A tyrosine at the end of a short helix, flanked by prolines and an isoleucine, marked this site on the class B acid phosphatase of Haemophilus influenzae. All structures and binding effects described here were predicted by computation, and none was measured.

Target sequence: GKTEPYTQSGTNAREMLQEQAIHWISVDQIKQSLEGKAPINVSFDIDDTVMLFSSPCFYHGQQKFSPGKHDYLKNQDFWNEVNAGCDKYSIPKQIAIDLINMHQARGDQVYFFTGRTAGKVDGVTPILEKTFNIKNMHPVEFMGSRERTTKYNKTPAIISHKVSIHYGDSDDDVLAAKEAGVRGIRLMRAANSTYQPMPTLGGYGEEVLINSSY

Starting 64-residue minibinder: SLEELFVEAEKLIRELFKKGLITESAFKAYMNWVKIMKEAPKDFTEKEIEFSLREFLEILRRKM

This is the structural model for those sequences.
Amino acid sequence: GKTEPYTQSGTNAREMLQEQAIHWISVDQIKQSLEGKAPINVSFDIDDTVMLFSSPCFYHGQQKFSPGKHDYLKNQDFWNEVNAGCDKYSIPKQIAIDLINMHQARGDQVYFFTGRTAGKVDGVTPILEKTFNIKNMHPVEFMGSRERTTKYNKTPAIISHKVSIHYGDSDDDVLAAKEAGVRGIRLMRAANSTYQPMPTLGGYGEEVLINSSY
Amino acid sequence: SLEELFVEAEKLIRELFKKGLITESAFKAYMNWVKIMKEAPKDFTEKEIEFSLREFLEILRRKM
Repeated sequence: GKTEPYTQSGTNAREMLQEQAIHWISVDQIKQSLEGKAPINVSFDIDDTVMLFSSPCFYHGQQKFSPGKHDYLKNQDFWNEVNAGCDKYSIPKQIAIDLINMHQARGDQVYFFTGRTAGKVDGVTPILEKTFNIKNMHPVEFMGSRERTTKYNKTPAIISHKVSIHYGDSDDDVLAAKEAGVRGIRLMRAANSTYQPMPTLGGYGEEVLINSSY
Repeated sequence: SLEELFVEAEKLIRELFKKGLITESAFKAYMNWVKIMKEAPKDFTEKEIEFSLREFLEILRRKM
């Protein structure tokens, strides 16, 4: 919902203790777990992982292509429009900036795998490169346009790029990492996200990044 | 008005940074986003821009 335990005034320790099965982890703890190791490959989902899902682009797309409904997410014309550069209006998440900076300081390679359908042009890749100052940028991979060959659609990309850690907000991100046999770390979905239902944090025993809603 | 929302957003971003509640990297990213959104009337209606600014303000207030 809109209430994150550590971003919400008045949240008490009892409420947080009811989620104590959750394996909370910080950016510093991730850094420490990698200290002294060779550079690795890491991958990120985009929407609600490194960029907030609530943006003028998605609001506009909904109003234009399926007012009051979610059918626009299955409309190719929407994806042709939104992927052509609209992401400049998306709000980057503070936690994603910090996390990507930490990885790049280690010499790690950063990949982006999204459930979005590909558009006629890829305006997403250059915006992410500029926004997060990505070194050696790899093109965004759009799983929504690929034939599904595994239970979770990001699994082949995780395997083929030899990713060691996959970051995402959705159950599918966590489960794709598990299916691929690699470390999956969940970022919390923003409280104002219109993408429902909200995932249950720690529901698959996954590590959850602390303070990662924004 | 949109102008008032932009002024409030910039004020809150600066306040959060002064209080150490966001990093310098986040401060720069958020100020840049506000700058970009001021050019958004070329692509969006005033209502669409206002909705997005109000969501952003809510995010900033939650960080306080």

That tyrosine, target Tyr89, lay against binder Trp33, Ile36 and Met37 from helix 2, and Ala40 and Phe44 from the following loop. Binder helix 3 ran from target His60 toward Asn192 and Tyr214. This design was the first reference, the running best on which each variant was built.

Thr23Asn + Ser25Thr + Ala29Trp + Phe44Val scored far below the reference. No reliable pose emerged, so the new contacts were unknown. The first three positions had only grazed the target, whereas Phe44 had nestled among target Pro56, Cys57, His60, Cys86 and Tyr89. Losing that ring was a plausible cause, as was crowding by the new tryptophan.

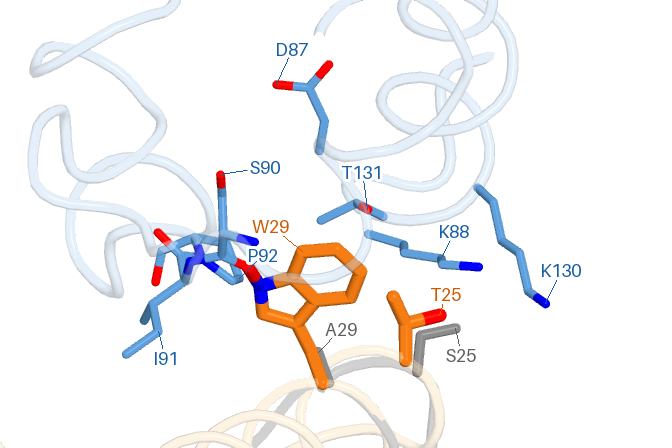
Ala29Trp and Ser25Thr near target Ile91, Pro92 and Thr131, old binder overlaid on the new pose, with old side chains gray, new ones orange and target residues blue. These views use one predicted model apiece and draw its polar contacts as dashes; the text follows the consensus of the predictions, so the two can differ.

Arg14Lys + Ser52Ala + Ile59Val + Arg61Tyr ranked about level with the reference and was dropped. In binder helix 3, Ala52 met target Pro56 as serine had, suggesting the hydroxyl was dispensable. The shorter Val59 kept target Tyr214 but lost Leu52, while binder positions 14 and 61 stayed off the interface.

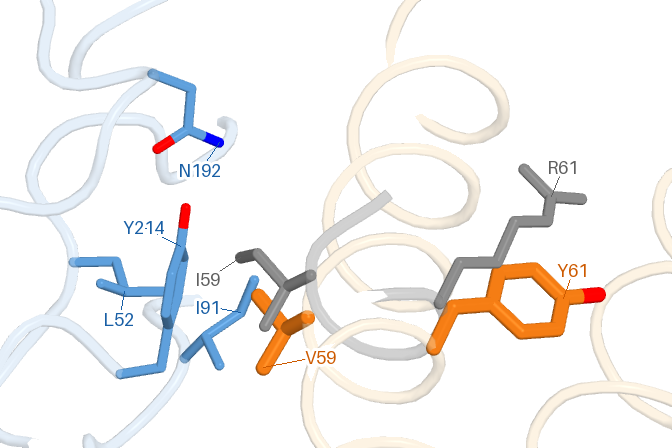
Ile59Val and Arg61Tyr, shown with target Leu52 and Tyr214.

Ser52Val + Glu55Lys + Phe56Met + Ile59Val, all in helix 3, made little predicted difference, and the reference stood. Val52 added target Ser55 to the Pro56 contact, Met56 replaced the ring against target Ile91, and Val59 again lost target Leu52. Lys55 still hydrogen-bonded to target Asn192, a neutral residue that can partner either charge.

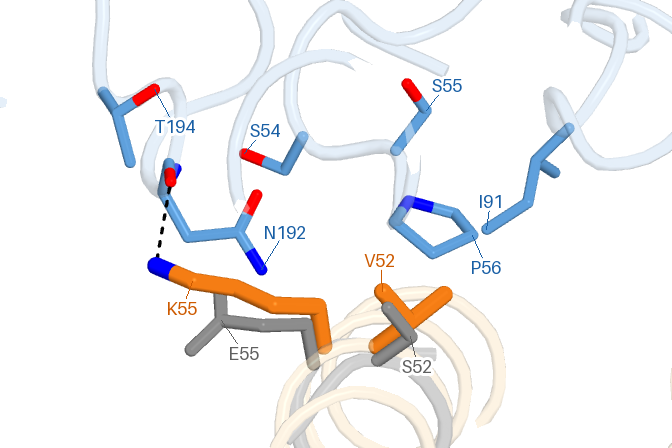
Glu55Lys and Ser52Val beside target Ser54, Ser55, Pro56 and Asn192.

Trp33His + Ile36Trp + Phe44Ser + Lys63Leu was predicted to destabilize the complex severely, and the binder could not be placed with confidence. Trp33, Ile36 and Phe44 had enclosed target Tyr89, and Lys63 had hydrogen-bonded to target Gln94. Disrupting the hydrophobic enclosure probably mattered, though no mutation was isolated.

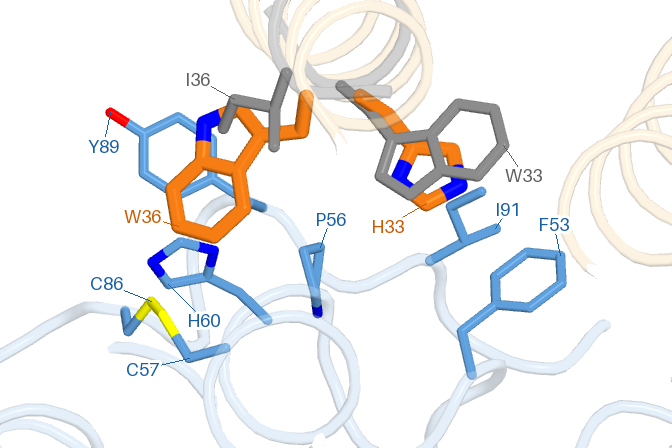
Ile36Trp and Trp33His with target Pro56, Tyr89 and Ile91, old binder overlaid on the new pose.

Asp43Thr + Phe51Tyr + Glu58Tyr ranked higher and became the reference. In the loop, Thr43 gave up a hydrogen bond to target Tyr89. In helix 3, Tyr51 left target Tyr59, and Tyr58 only brushed target Tyr214. These contacts did not explain the gain, although elsewhere the backbone of binder Leu21 bonded to target Gln94 and binder Tyr30 settled against target Pro92.

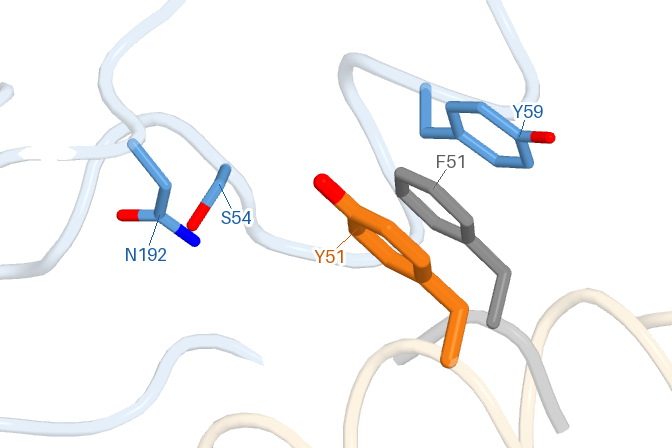
Phe51Tyr among target Ser54, Tyr59 and Asn192.

With Leu2Asn + Ala26Thr + Glu55Gln + Phe56Met, the binder was predicted to bind more tightly, and all four were carried forward. Thr26 in helix 2 rested against target Gln94, which alanine had scarcely reached. Gln55 traded hydrogen bonds with target Ser54 and Asn192 for packing against Leu52 and Ile91. Met56 retained target Ile91, and Asn2 made no lasting contact. The added packing may have outweighed the lost polar bonds.

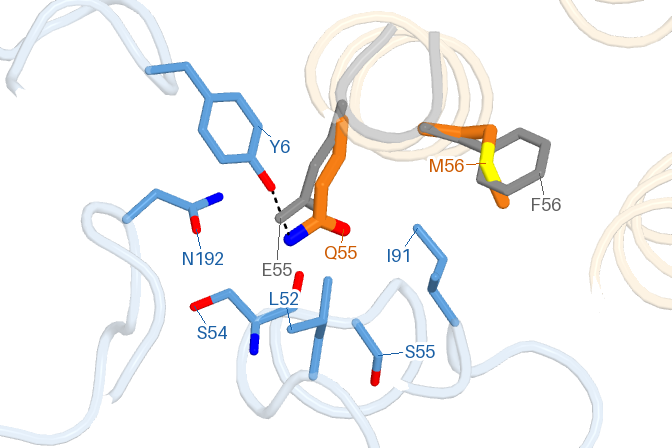
Glu55Gln and Phe56Met near target Leu52, Ser54, Ile91 and Asn192.

Ser52Gly alone scored slightly above the reference and replaced it. Removing the side chain loosened contact with target Pro56, but binder Thr43 gained a hydrogen bond to target Tyr89, and binder Tyr51 and Tyr58 reached target Ser55 and Asn192, respectively. Glycine usually costs helix stability, but here it perhaps let its neighbours sit closer.

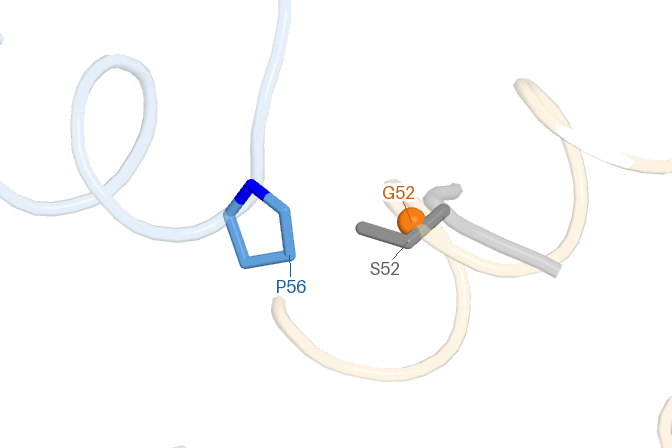
Ser52Gly opposite target Pro56.

Tyr30Trp + Gly52Ser + Gln55Glu was computed to be roughly neutral and was not kept. Where tyrosine had made glancing contact, Trp30 in helix 2 lay against target Pro92 and Gln94 and hydrogen-bonded to the Pro92 backbone. Ser52 regained target Pro56, and Glu55 bonded to target Ser54 and Asn192, as glutamine did in this reference. The two reversions may have masked a benefit from the indole.

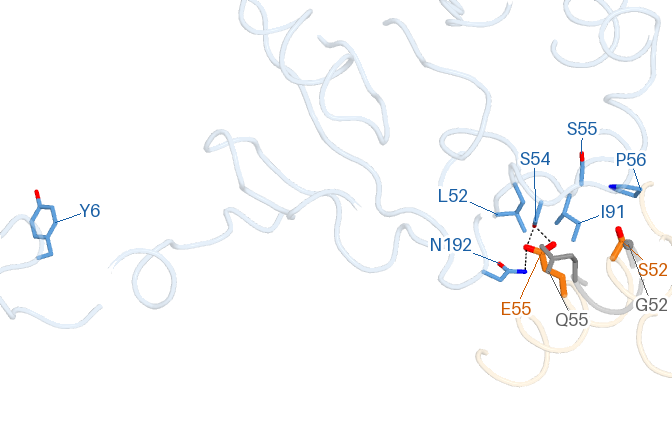
Gln55Glu and Gly52Ser with target Ser54, Pro56 and Asn192.

Tyr30Trp + Tyr58Asp + Ile59Val ranked slightly higher, giving a new reference. Trp30 again bonded to the backbone of target Pro92, whose carbonyl suits an indole NH. Asp58 lost the tyrosine's contact with target Tyr214 but hydrogen-bonded to Asn192, while Val59 withdrew from target Leu52 and Ile91 and kept Tyr214. The new bonds plausibly just repaid the lost packing.

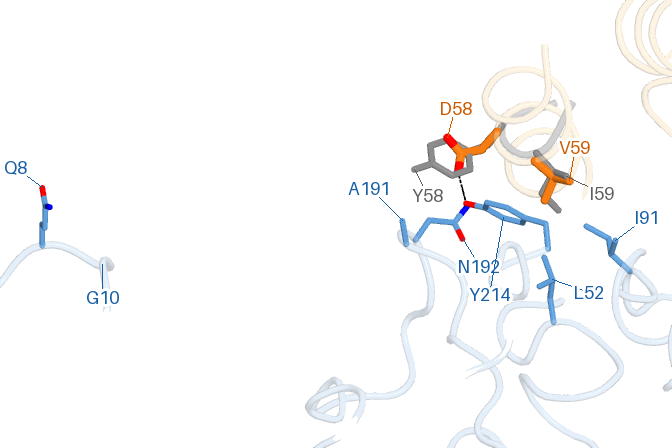
Tyr58Asp and Ile59Val near target Leu52, Asn192 and Tyr214.

Lys11Arg + Lys19Glu + Glu24Lys + Gly52Val was computed to be strongly unfavorable. Only Val52 steadily touched the target, at Pro56 and Tyr59, and binder Trp33 and Thr43 both lost their packing against target Tyr89. Valine had been tolerated here earlier, so any crowding presumably depended on its altered neighbours. The charge reversals outside the interface could also have contributed.

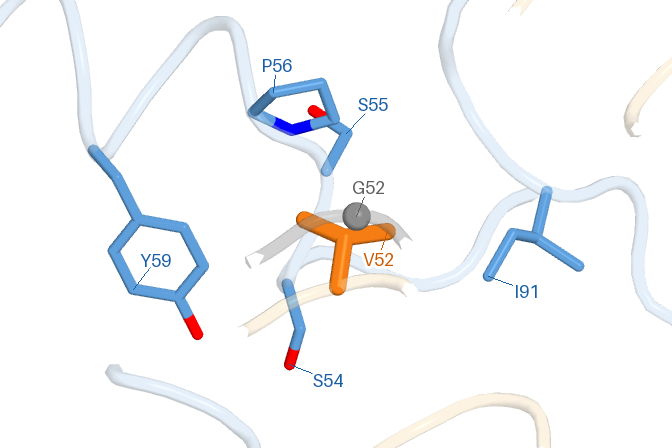
Gly52Val facing target Pro56 and Tyr59.

Phe6Ile + Thr23Ser + Gln55Asp scored on a par with the reference, which was retained. Ser23 in the first loop gained a hydrogen bond to target Asp98, Asp55 bonded to target Ser54 and Tyr59 as well as Asn192, and Ile6 remained outside the interface. Binder Trp33 and Met37 lost packing against target Tyr89, possibly cancelling the polar gains.

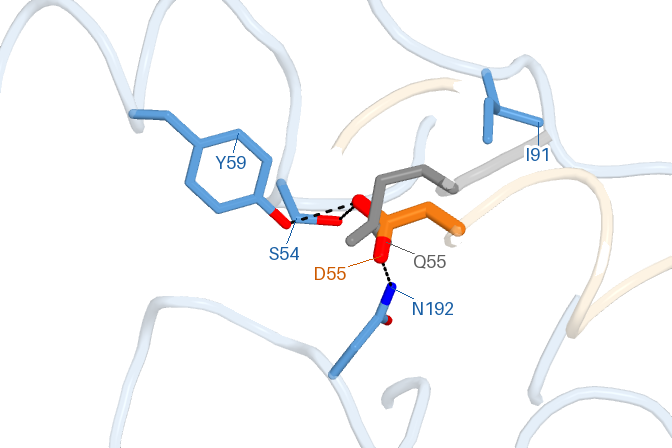
Gln55Asp among target Ser54, Tyr59 and Asn192.

Thr26Leu + Trp30Met + Met37Ile + Arg62Met was predicted to bind much more weakly. Leu26 spread onto target Pro92 and Ile97, but Met30, lacking a side-chain donor, lost the Pro92 bond and shifted to target Ile91. The branched Ile37 no longer reached target Pro56, and Met62 bonded to target Tyr214 only through its own backbone. Binder Thr43 also left target Tyr89. Extra hydrophobic contact apparently could not replace these specific fits.

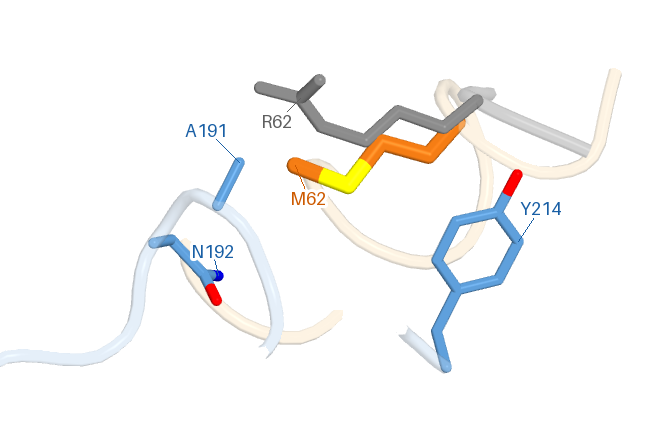
Arg62Met beside target Ala191, Asn192 and Tyr214.

Lys47Glu + Tyr51Lys + Gln55Asp ranked lower. Tyr51 had covered target Ser54, Ser55 and Tyr59, whereas lysine held only Tyr59. Glu47 lost a faint contact with that same ring, and binder Thr43 again left target Tyr89. Asp55, bonded to target Tyr59 and Asn192, had been tolerated before, which pointed tentatively to the other two mutations.

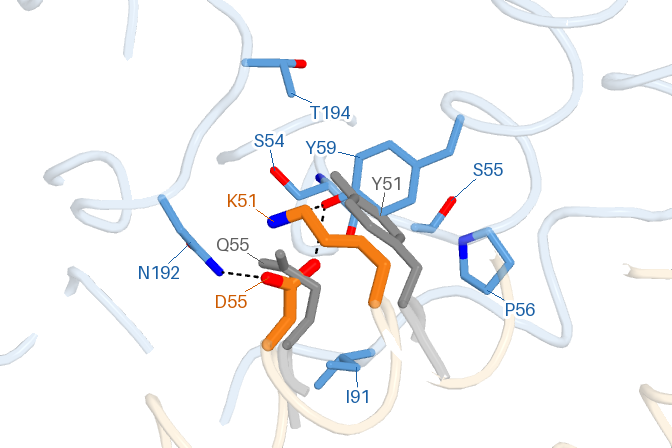
Tyr51Lys and Gln55Asp with target Ser54, Ser55, Tyr59 and Asn192.

Ser25Tyr + Met37Asp + Arg62Pro + Lys63Asn fell far below the reference. Tyr25 exchanged a hydrogen bond to target Asn101 for bonds to the backbone of Thr131 and Asn133, and Asn63 moved from target Gln94 to Tyr214. Asp37 lost target Pro56 and put a charge beside Tyr89, while Pro62 abandoned target Tyr214 and probably distorted the end of helix 3. Either could have been costly.

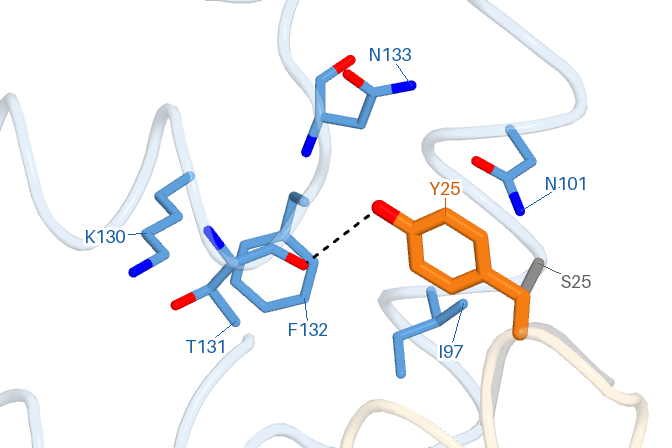
Ser25Tyr near target Ile97, Asn101, Thr131 and Asn133.

The best design was therefore the one completed by Tyr30Trp + Tyr58Asp + Ile59Val, which also carried Leu2Asn + Ala26Thr + Asp43Thr + Phe51Tyr + Ser52Gly + Glu55Gln + Phe56Met. It ranked far above the start, with a confidently predicted interface.

Final sequence: SNEELFVEAEKLIRELFKKGLITESTFKAWMNWVKIMKEAPKTFTEKEIEYGLRQMLDVLRRKM

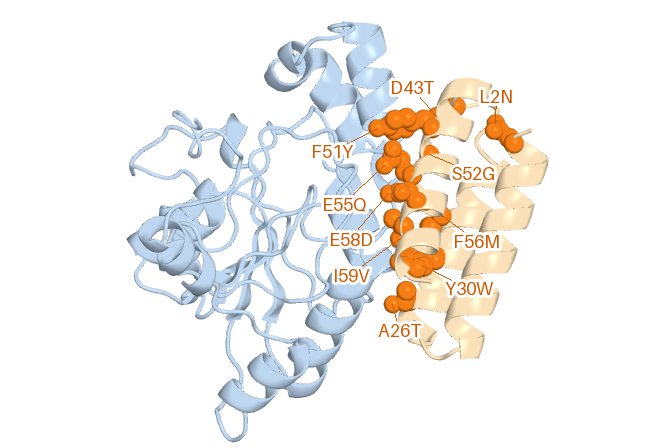
The final complex, with the target pale blue, the binder pale orange and side chains that differ from the start as orange spheres.

Overall, the predictions favored a hydrophobic collar around target Tyr89, built from binder Trp33, Ile36, Met37 and Phe44, with Thr43 at its rim. Beside it they favored Thr26 against target Gln94 and Trp30 donating to the target Pro92 backbone, though both arrived with other mutations. Along helix 3, they slightly preferred glycine to serine at 52, and accepted phenylalanine or methionine at 56 against target Ile91. The best arrangement had Tyr51 over target Tyr59, polar side chains at 55 and 58 for target Asn192, and Val59 and Arg62 against target Tyr214. The predictions disfavored combinations that shrank Phe44, replaced Trp33 or Met37, removed the ring at 30 or 51, or put proline in helix 3.